# Shaping a helical minibinder to a Rib/alpha-like domain

An aspartate sits between a proline and a threonine, just where a loop runs into a strand. It belongs to the target, a Rib/alpha-like domain-containing protein from Staphylococcus, and facing it is an 84-residue minibinder. All structures and binding effects described here are computed predictions, not laboratory measurements.

Target: VKEQPDKDKYEPKVTPVTKDFGTPTTADDVTKAVTVPDYPSSKGTPKVSVDNPSTLPNGQTPDTYTVPVTVTYPDGTKDHVDVPVTVKEQPDKDKYE

Starting binder: SFWRRLQRFMEAYAEHYAGEFPGSPYVRQFRELVERIRNASPREKLRRLRGLLGVLAKSSSEPARLLRLIVRSVIRQILQHLNQ

Modelled complex:
């Protein structure tokens, strides 16, 4: 009996990222937002990577963005998830400077 | 699919902001709307999202300001999808 591939046994969990206006979103911000619950450490560590760094918001435009991410399991199989990132509106007090 | 991904996008924000802004009536309304429109037609999704956007526009509170950005983005994504 063959075991299921990791991508079929495990499901990544994504937490939305919220950043202040003016603060660039880093790949680390996004990859930290993705976890694989219940993945046994004895099998290794799934790798989480941003597919295209150009999708990372620079912080200058308040909006929500979608950053595609790939989870690569130790068995070589992959899951693809989207990480939502919100850049907040500029605080009104900062506009008077 | 697009619709499944969009529903997950909204659910993730609904859950996250429920923790960040406990007791916000705007977050509660957003959570309820996300459930109500899960299986609604694209036209009904847009109608209800636009309605909520109008409610959010009445407040300068942080959850209302954040939710306006999210709801506008969802509306934009739906409209872009329908124009493909």
């Amino acid at each position: 009996v063959k075991e299921q591939p990791d991508k079929d046994k495990y499901e990544p969990k994504v937490t939305p990222v919220t950043k202040d206006f003016g603060t660039p979103t880093t790949a680390d911000d996004v990859t930290k937002a993705v976890t694989v619950p219940d993945y046994p450490s004895s099998k290794g560590t799934p790798k989480v990577s941003v597919d295209n760094p150009s999708t990372l918001p620079n912080g200058q435009t308040p909006d929500t963005y979608t950053v595609p991410v790939t989870v690569t399991y130790p068995d070589g199989t992959k899951d693809h998830v989207d990480v939502p990132v919100t850049v907040k509106e500029q605080p009104d007090k900062d506009k008077y400077e | 699919s697009f619709w499944r991904r969009l529903q997950r996008f909204m659910e993730a924000y609904a859950e996250h902001y429920a923790g960040e802004f406990p007791g916000s009536p705007y977050v509660r309304q957003f959570r309820e709307l996300v459930e109500r429109i899960r299986n609604a037609s694209p036209r009904e999704k847009l109608r209800r999202l636009r309605g909520l956007l109008g409610v959010l526009a009445k407040s300068s509170s942080e959850p209302a300001r954040l939710l306006r950005l999210i709801v506008r983005s969802v509306i934009r994504q739906i409209l872009q999808h329908l124009n493909q």

Target residues are always labelled as such; all others are the binder's. Helix 1 lays F9, A12, Y13 and H16 over a patch around target P16 and P84. Helix 4 packs L69 and I70 near target P62 and T64, while E62, R65 and R76 form salt bridges with target K88, E89 and D63, respectively. Each mutant is made from, and compared with, the current lead, initially the starting binder.

## The two contact helices

Together, F9→M and L69→F are predicted to weaken binding greatly. M9 still rests on target P84, F69 keeps leucine's contacts with target P62 and E89, and R5 and R8 gain salt bridges to target D82 and E11. These contacts do not explain the loss. The ring at 69 may fit poorly, but neither edit is isolated, and both are dropped.

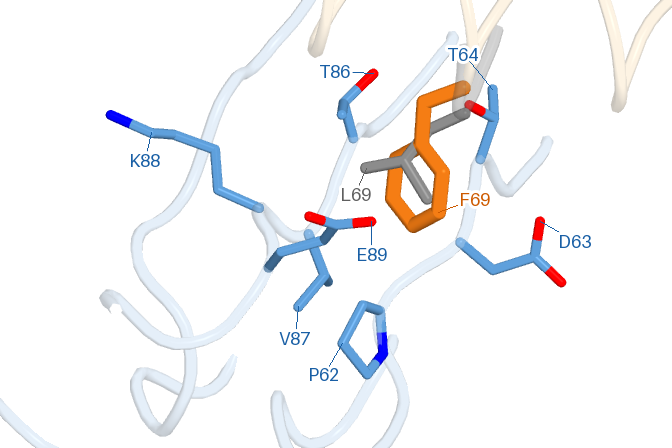
L69→F near target P62, T86 and E89, with the old side chain gray, the new one orange and target residues blue. These views use one predicted model apiece and draw its polar contacts as dashes; only those that persist from model to model count as bonds in the text.

Predicted binding after R68→F is stronger, and this mutant becomes the current lead. Neither side chain at this helix 4 position makes steady contact with the target, so the effect is probably indirect. Elsewhere, F9 and Y13 now pack against target T64, R65 replaces L69 in packing against target E89, and S73 loses a hydrogen bond to target T64.

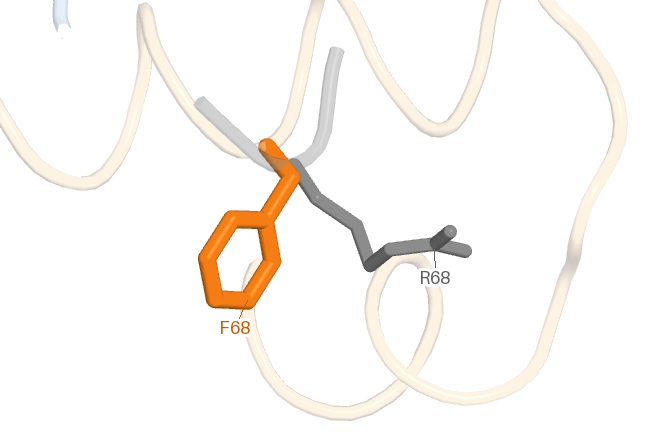
R68→F, with no target residue close enough to draw.

## Charged positions on helices 4 and 3

What E62→N does to modelled binding is weaken it. Glutamate pairs with target K88, whereas the shorter, neutral asparagine finds no lasting partner. The salt bridge appears useful, and E62 stays.

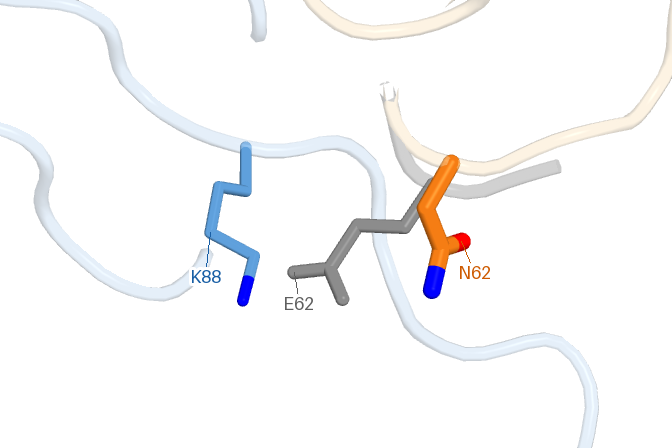
E62→N beside target K88.

What R65→H and L69→F do, basically, is reduce predicted binding sharply. In the current lead, R65 packs and pairs with target E89, and L69 nestles against target P62, D63 and T86. The mutant cannot be placed reliably, so its contacts are unknown. Histidine lacks arginine's reach and dependable charge, and F69 recurs from an earlier large loss, so either could be responsible. Neither is kept.

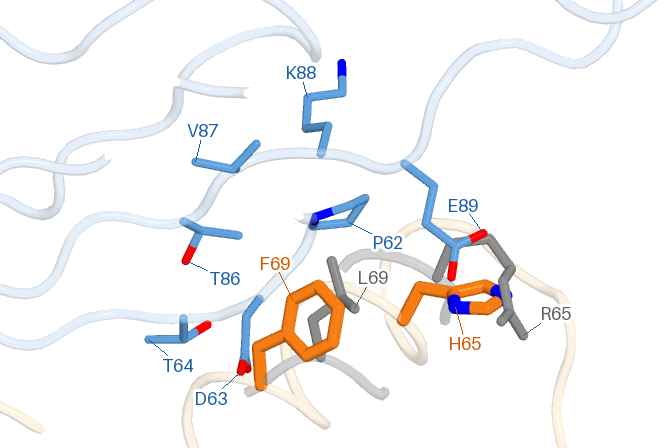
R65→H and L69→F near target P62, D63, T86 and E89.

The R48→E edit is expected to leave affinity about the same. This helix 3 position holds no steady target contact with either charge, which probably explains the indifference. The current lead keeps R48.

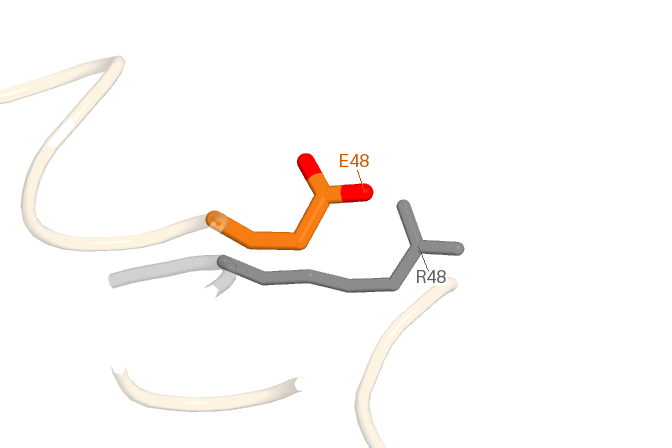
R48→E, with no target residue near enough to show.

## Around target T64 and its neighbours

Y13→E greatly improves predicted binding and is carried forward. On helix 1, tyrosine packs against target P16, T64 and P84 and hydrogen-bonds to target T86; glutamate keeps only the proline contacts. Meanwhile Q77 gains a hydrogen bond to target T66, R65 stops packing against target E89, and R72 loses its hydrogen bond to the backbone of target P62. A smaller side chain may let the helices settle better, a reminder that a well-connected residue need not be the best fit.

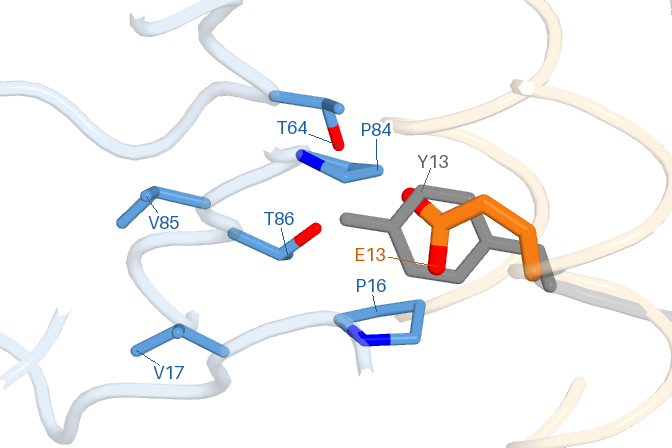
Y13→E among target P16, T64, P84 and T86.

Computed binding after L69→H is far weaker. Histidine still meets target P62 and D63 and adds a hydrogen bond to target E89, but gives up leucine's packing against target T86. F9 also loses target T64, and L66 loses target K88. A flat, polar ring seems a poor substitute for a branched hydrocarbon here, and L69 stays.

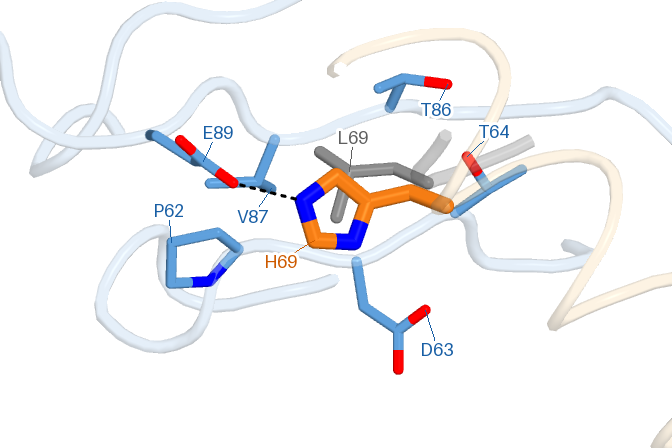
L69→H among target P62, D63, T86 and E89.

What R76→E does to predicted binding is weaken it severely. From helix 4, arginine forms a salt bridge with target D63 and a hydrogen bond to the backbone of target T64. No trustworthy arrangement emerges for the mutant, plausibly because glutamate removes these links and sets one negative charge against another. R76 is retained.

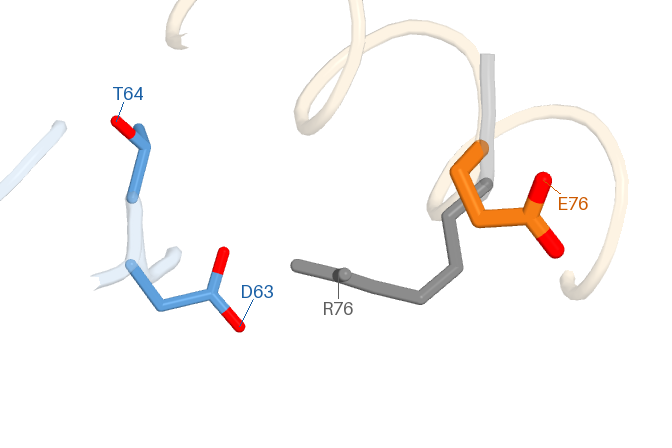
R76→E laid onto the earlier design's pose, beside target D63 and T64.

What F9→I and Q77→N do, basically, is leave modelled binding about where it was. F9 spans target T64, T66 and P84, while isoleucine packs against target D82 and P84. The shorter N77 only grazes target T66, losing glutamine's hydrogen bond. The edits may be individually harmless or may offset each other, and neither is adopted.

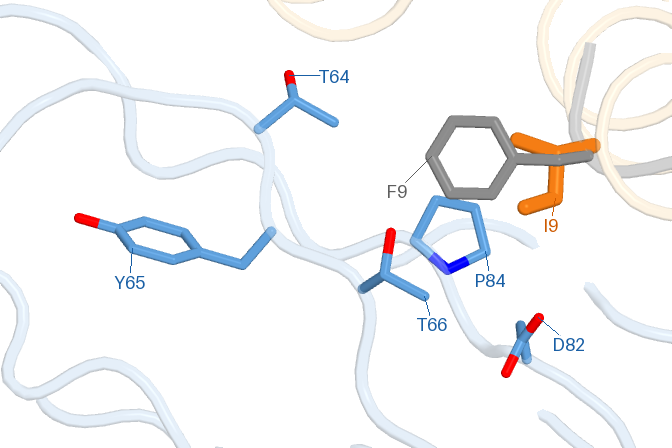
F9→I near target T64, T66, D82 and P84.

The L69→M and R72→A pair compromises predicted affinity and is discarded. Methionine keeps target P62 and D63 but trades target T86 for target E89, and alanine cannot maintain R72's salt bridge to target D63. L66 also loses target K88, and I70 loses a backbone hydrogen bond with target T64. The lost packing echoes L69→H, though either edit could contribute.

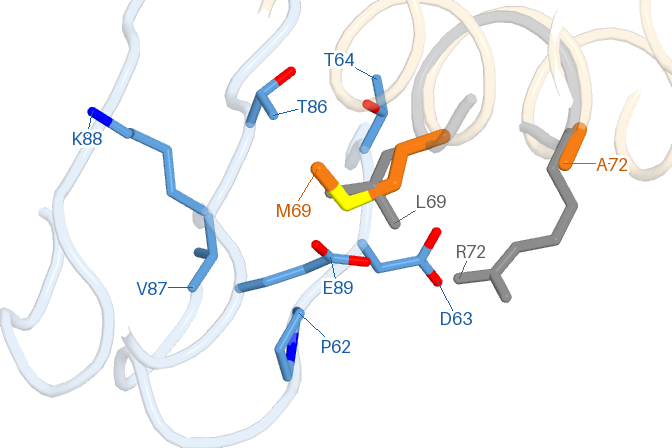
L69→M and R72→A near target P62, D63, T86 and E89.

E13→V with I70→T improves computed binding, and both enter the current lead. Valine preserves the contacts with target P16 and P84, offering their rings a nonpolar surface. Threonine keeps isoleucine's packing and backbone hydrogen bond with target T64 and adds another hydrogen bond to it. Both changes make chemical sense, but the credit cannot be divided. Elsewhere, R65 regains its packing against target E89 and R72 its bond to the backbone of target P62, while Y17 loses a hydrogen bond to target T18 and L66 leaves target K88.

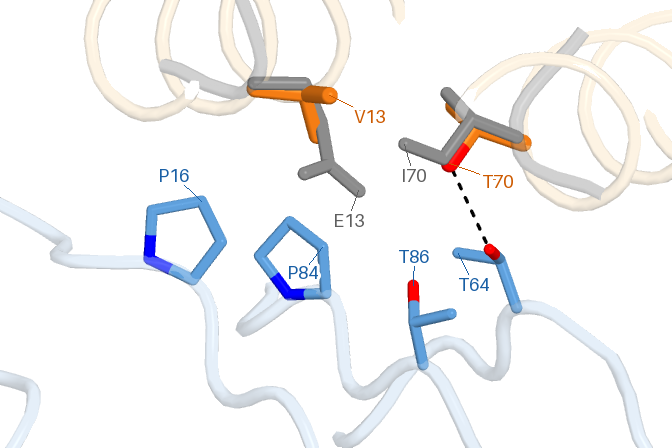
E13→V and I70→T with target P16, T64, P84 and T86.

## Helix 1 over the prolines

Predicted binding after H16→F and Y17→S is about the same. Phenylalanine keeps histidine's contact with target P16 and extends to target T15. Y17 only brushes target T18 and T86, so little seems lost when serine makes no steady contact. L66 returns to target K88, but the current lead stands.

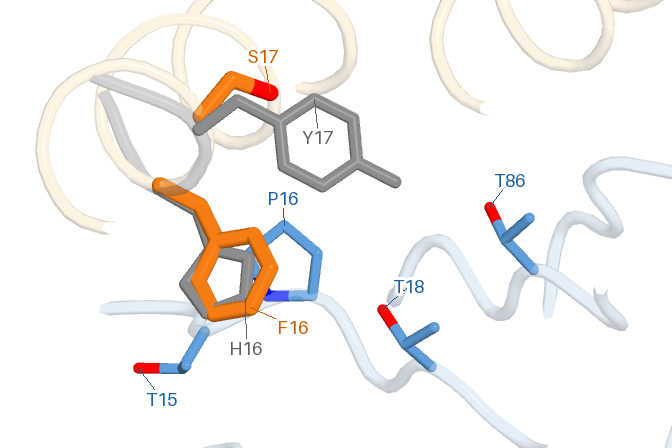
H16→F and Y17→S near target T15, P16, T18 and T86.

What V13→T does to expected binding is leave it much as it is. Threonine resembles valine in shape but is more polar, and only skims target P16 and P84, where valine packs. Close packing here appears dispensable, although V13 remains.

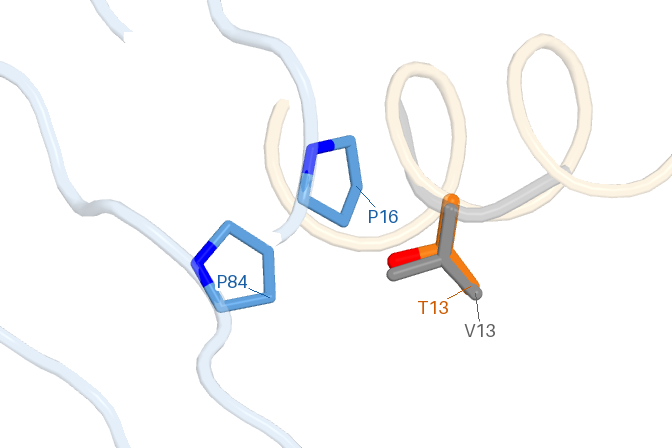
V13→T beside target P16 and P84.

What A12→S does, basically, is leave predicted binding as it was. Both small side chains rest against target P16, suggesting that a hydroxyl fits but adds little. A12 stays.

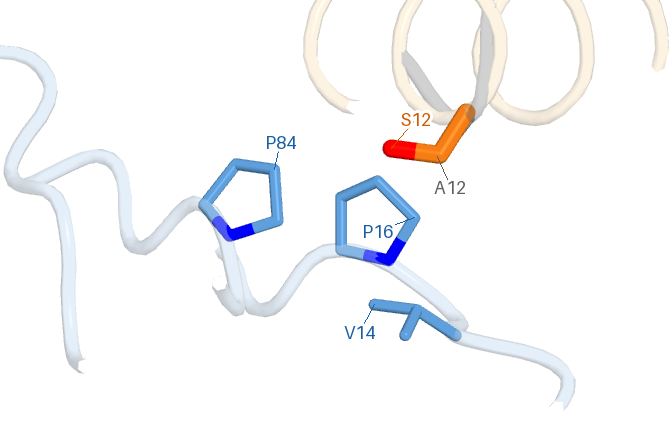
A12→S near target V14, P16 and P84.

The F9→I edit, now made alone, spares modelled affinity. Isoleucine again keeps target P84 and exchanges target T64 and T66 for target D82. An aromatic ring therefore seems unnecessary, but with no clear gain the current lead keeps F9.

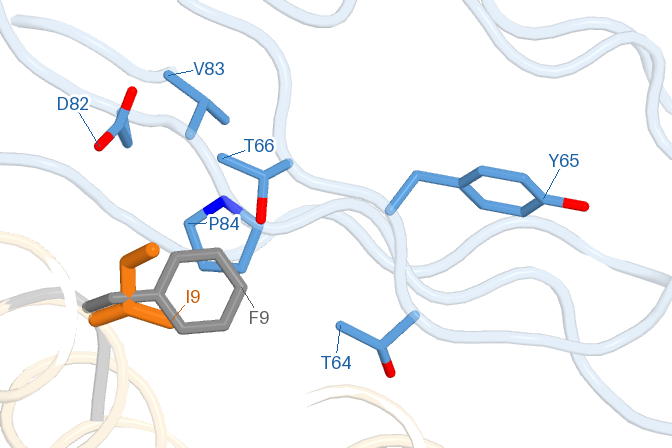
F9→I among target T64, T66, D82 and P84.

## Helix 4 beside the aspartate

R72→M has no appreciable effect on predicted binding and is not adopted. Methionine loses both the salt bridge to target D63 and the hydrogen bond to the backbone of target P62. Perhaps R76, which pairs with the same aspartate, is enough. This also points toward L69→M in the earlier paired loss, although that mutant has alanine at 72 and a different background.

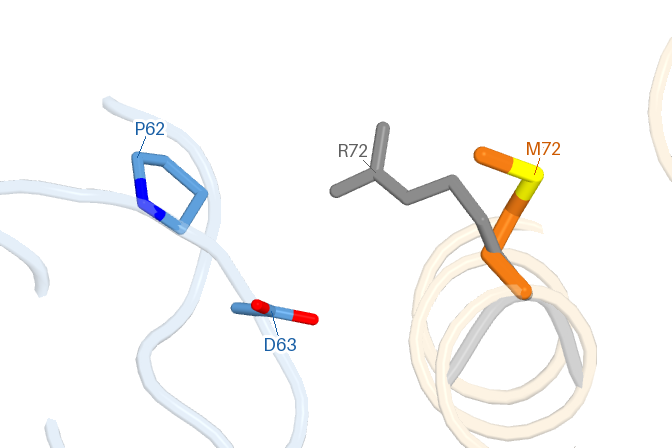
R72→M beside target P62 and D63.

## The whole interface

The best design carries R68→F, I70→T and Y13→V, the last reached by way of glutamate. It is predicted to bind far better than the starting binder, with a confidently modelled interface.

Final binder: SFWRRLQRFMEAVAEHYAGEFPGSPYVRQFRELVERIRNASPREKLRRLRGLLGVLAKSSSEPARLLFLTVRSVIRQILQHLNQ

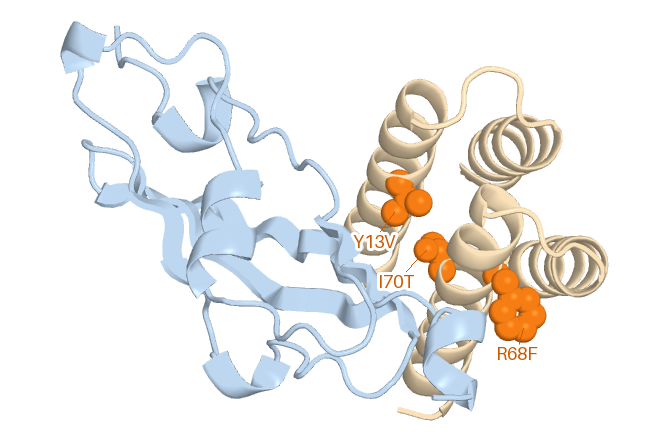
The final complex, with the target pale blue, the binder pale orange and side chains that differ from the start as orange spheres.

On helix 4, the predictions favor leucine at 69 against target P62, D63 and T86, flanked by complementary charges: arginine at 76 for target D63 and glutamate at 62 for target K88. R65 pairs with target E89 but is never tested alone, while R72 appears replaceable. Phenylalanine is favored over arginine at 68, apparently indirectly, and threonine at 70, hydrogen-bonded to target T64, is favored in combination with valine at 13.

On helix 1, the predictions favor something smaller than tyrosine at 13, facing target P16 and P84. They accept phenylalanine or isoleucine at 9, alanine or serine at 12, and phenylalanine at 16 alongside serine at 17. They argue against an acid at 76, removing the charge at 62, and replacing leucine at 69, especially with a ring.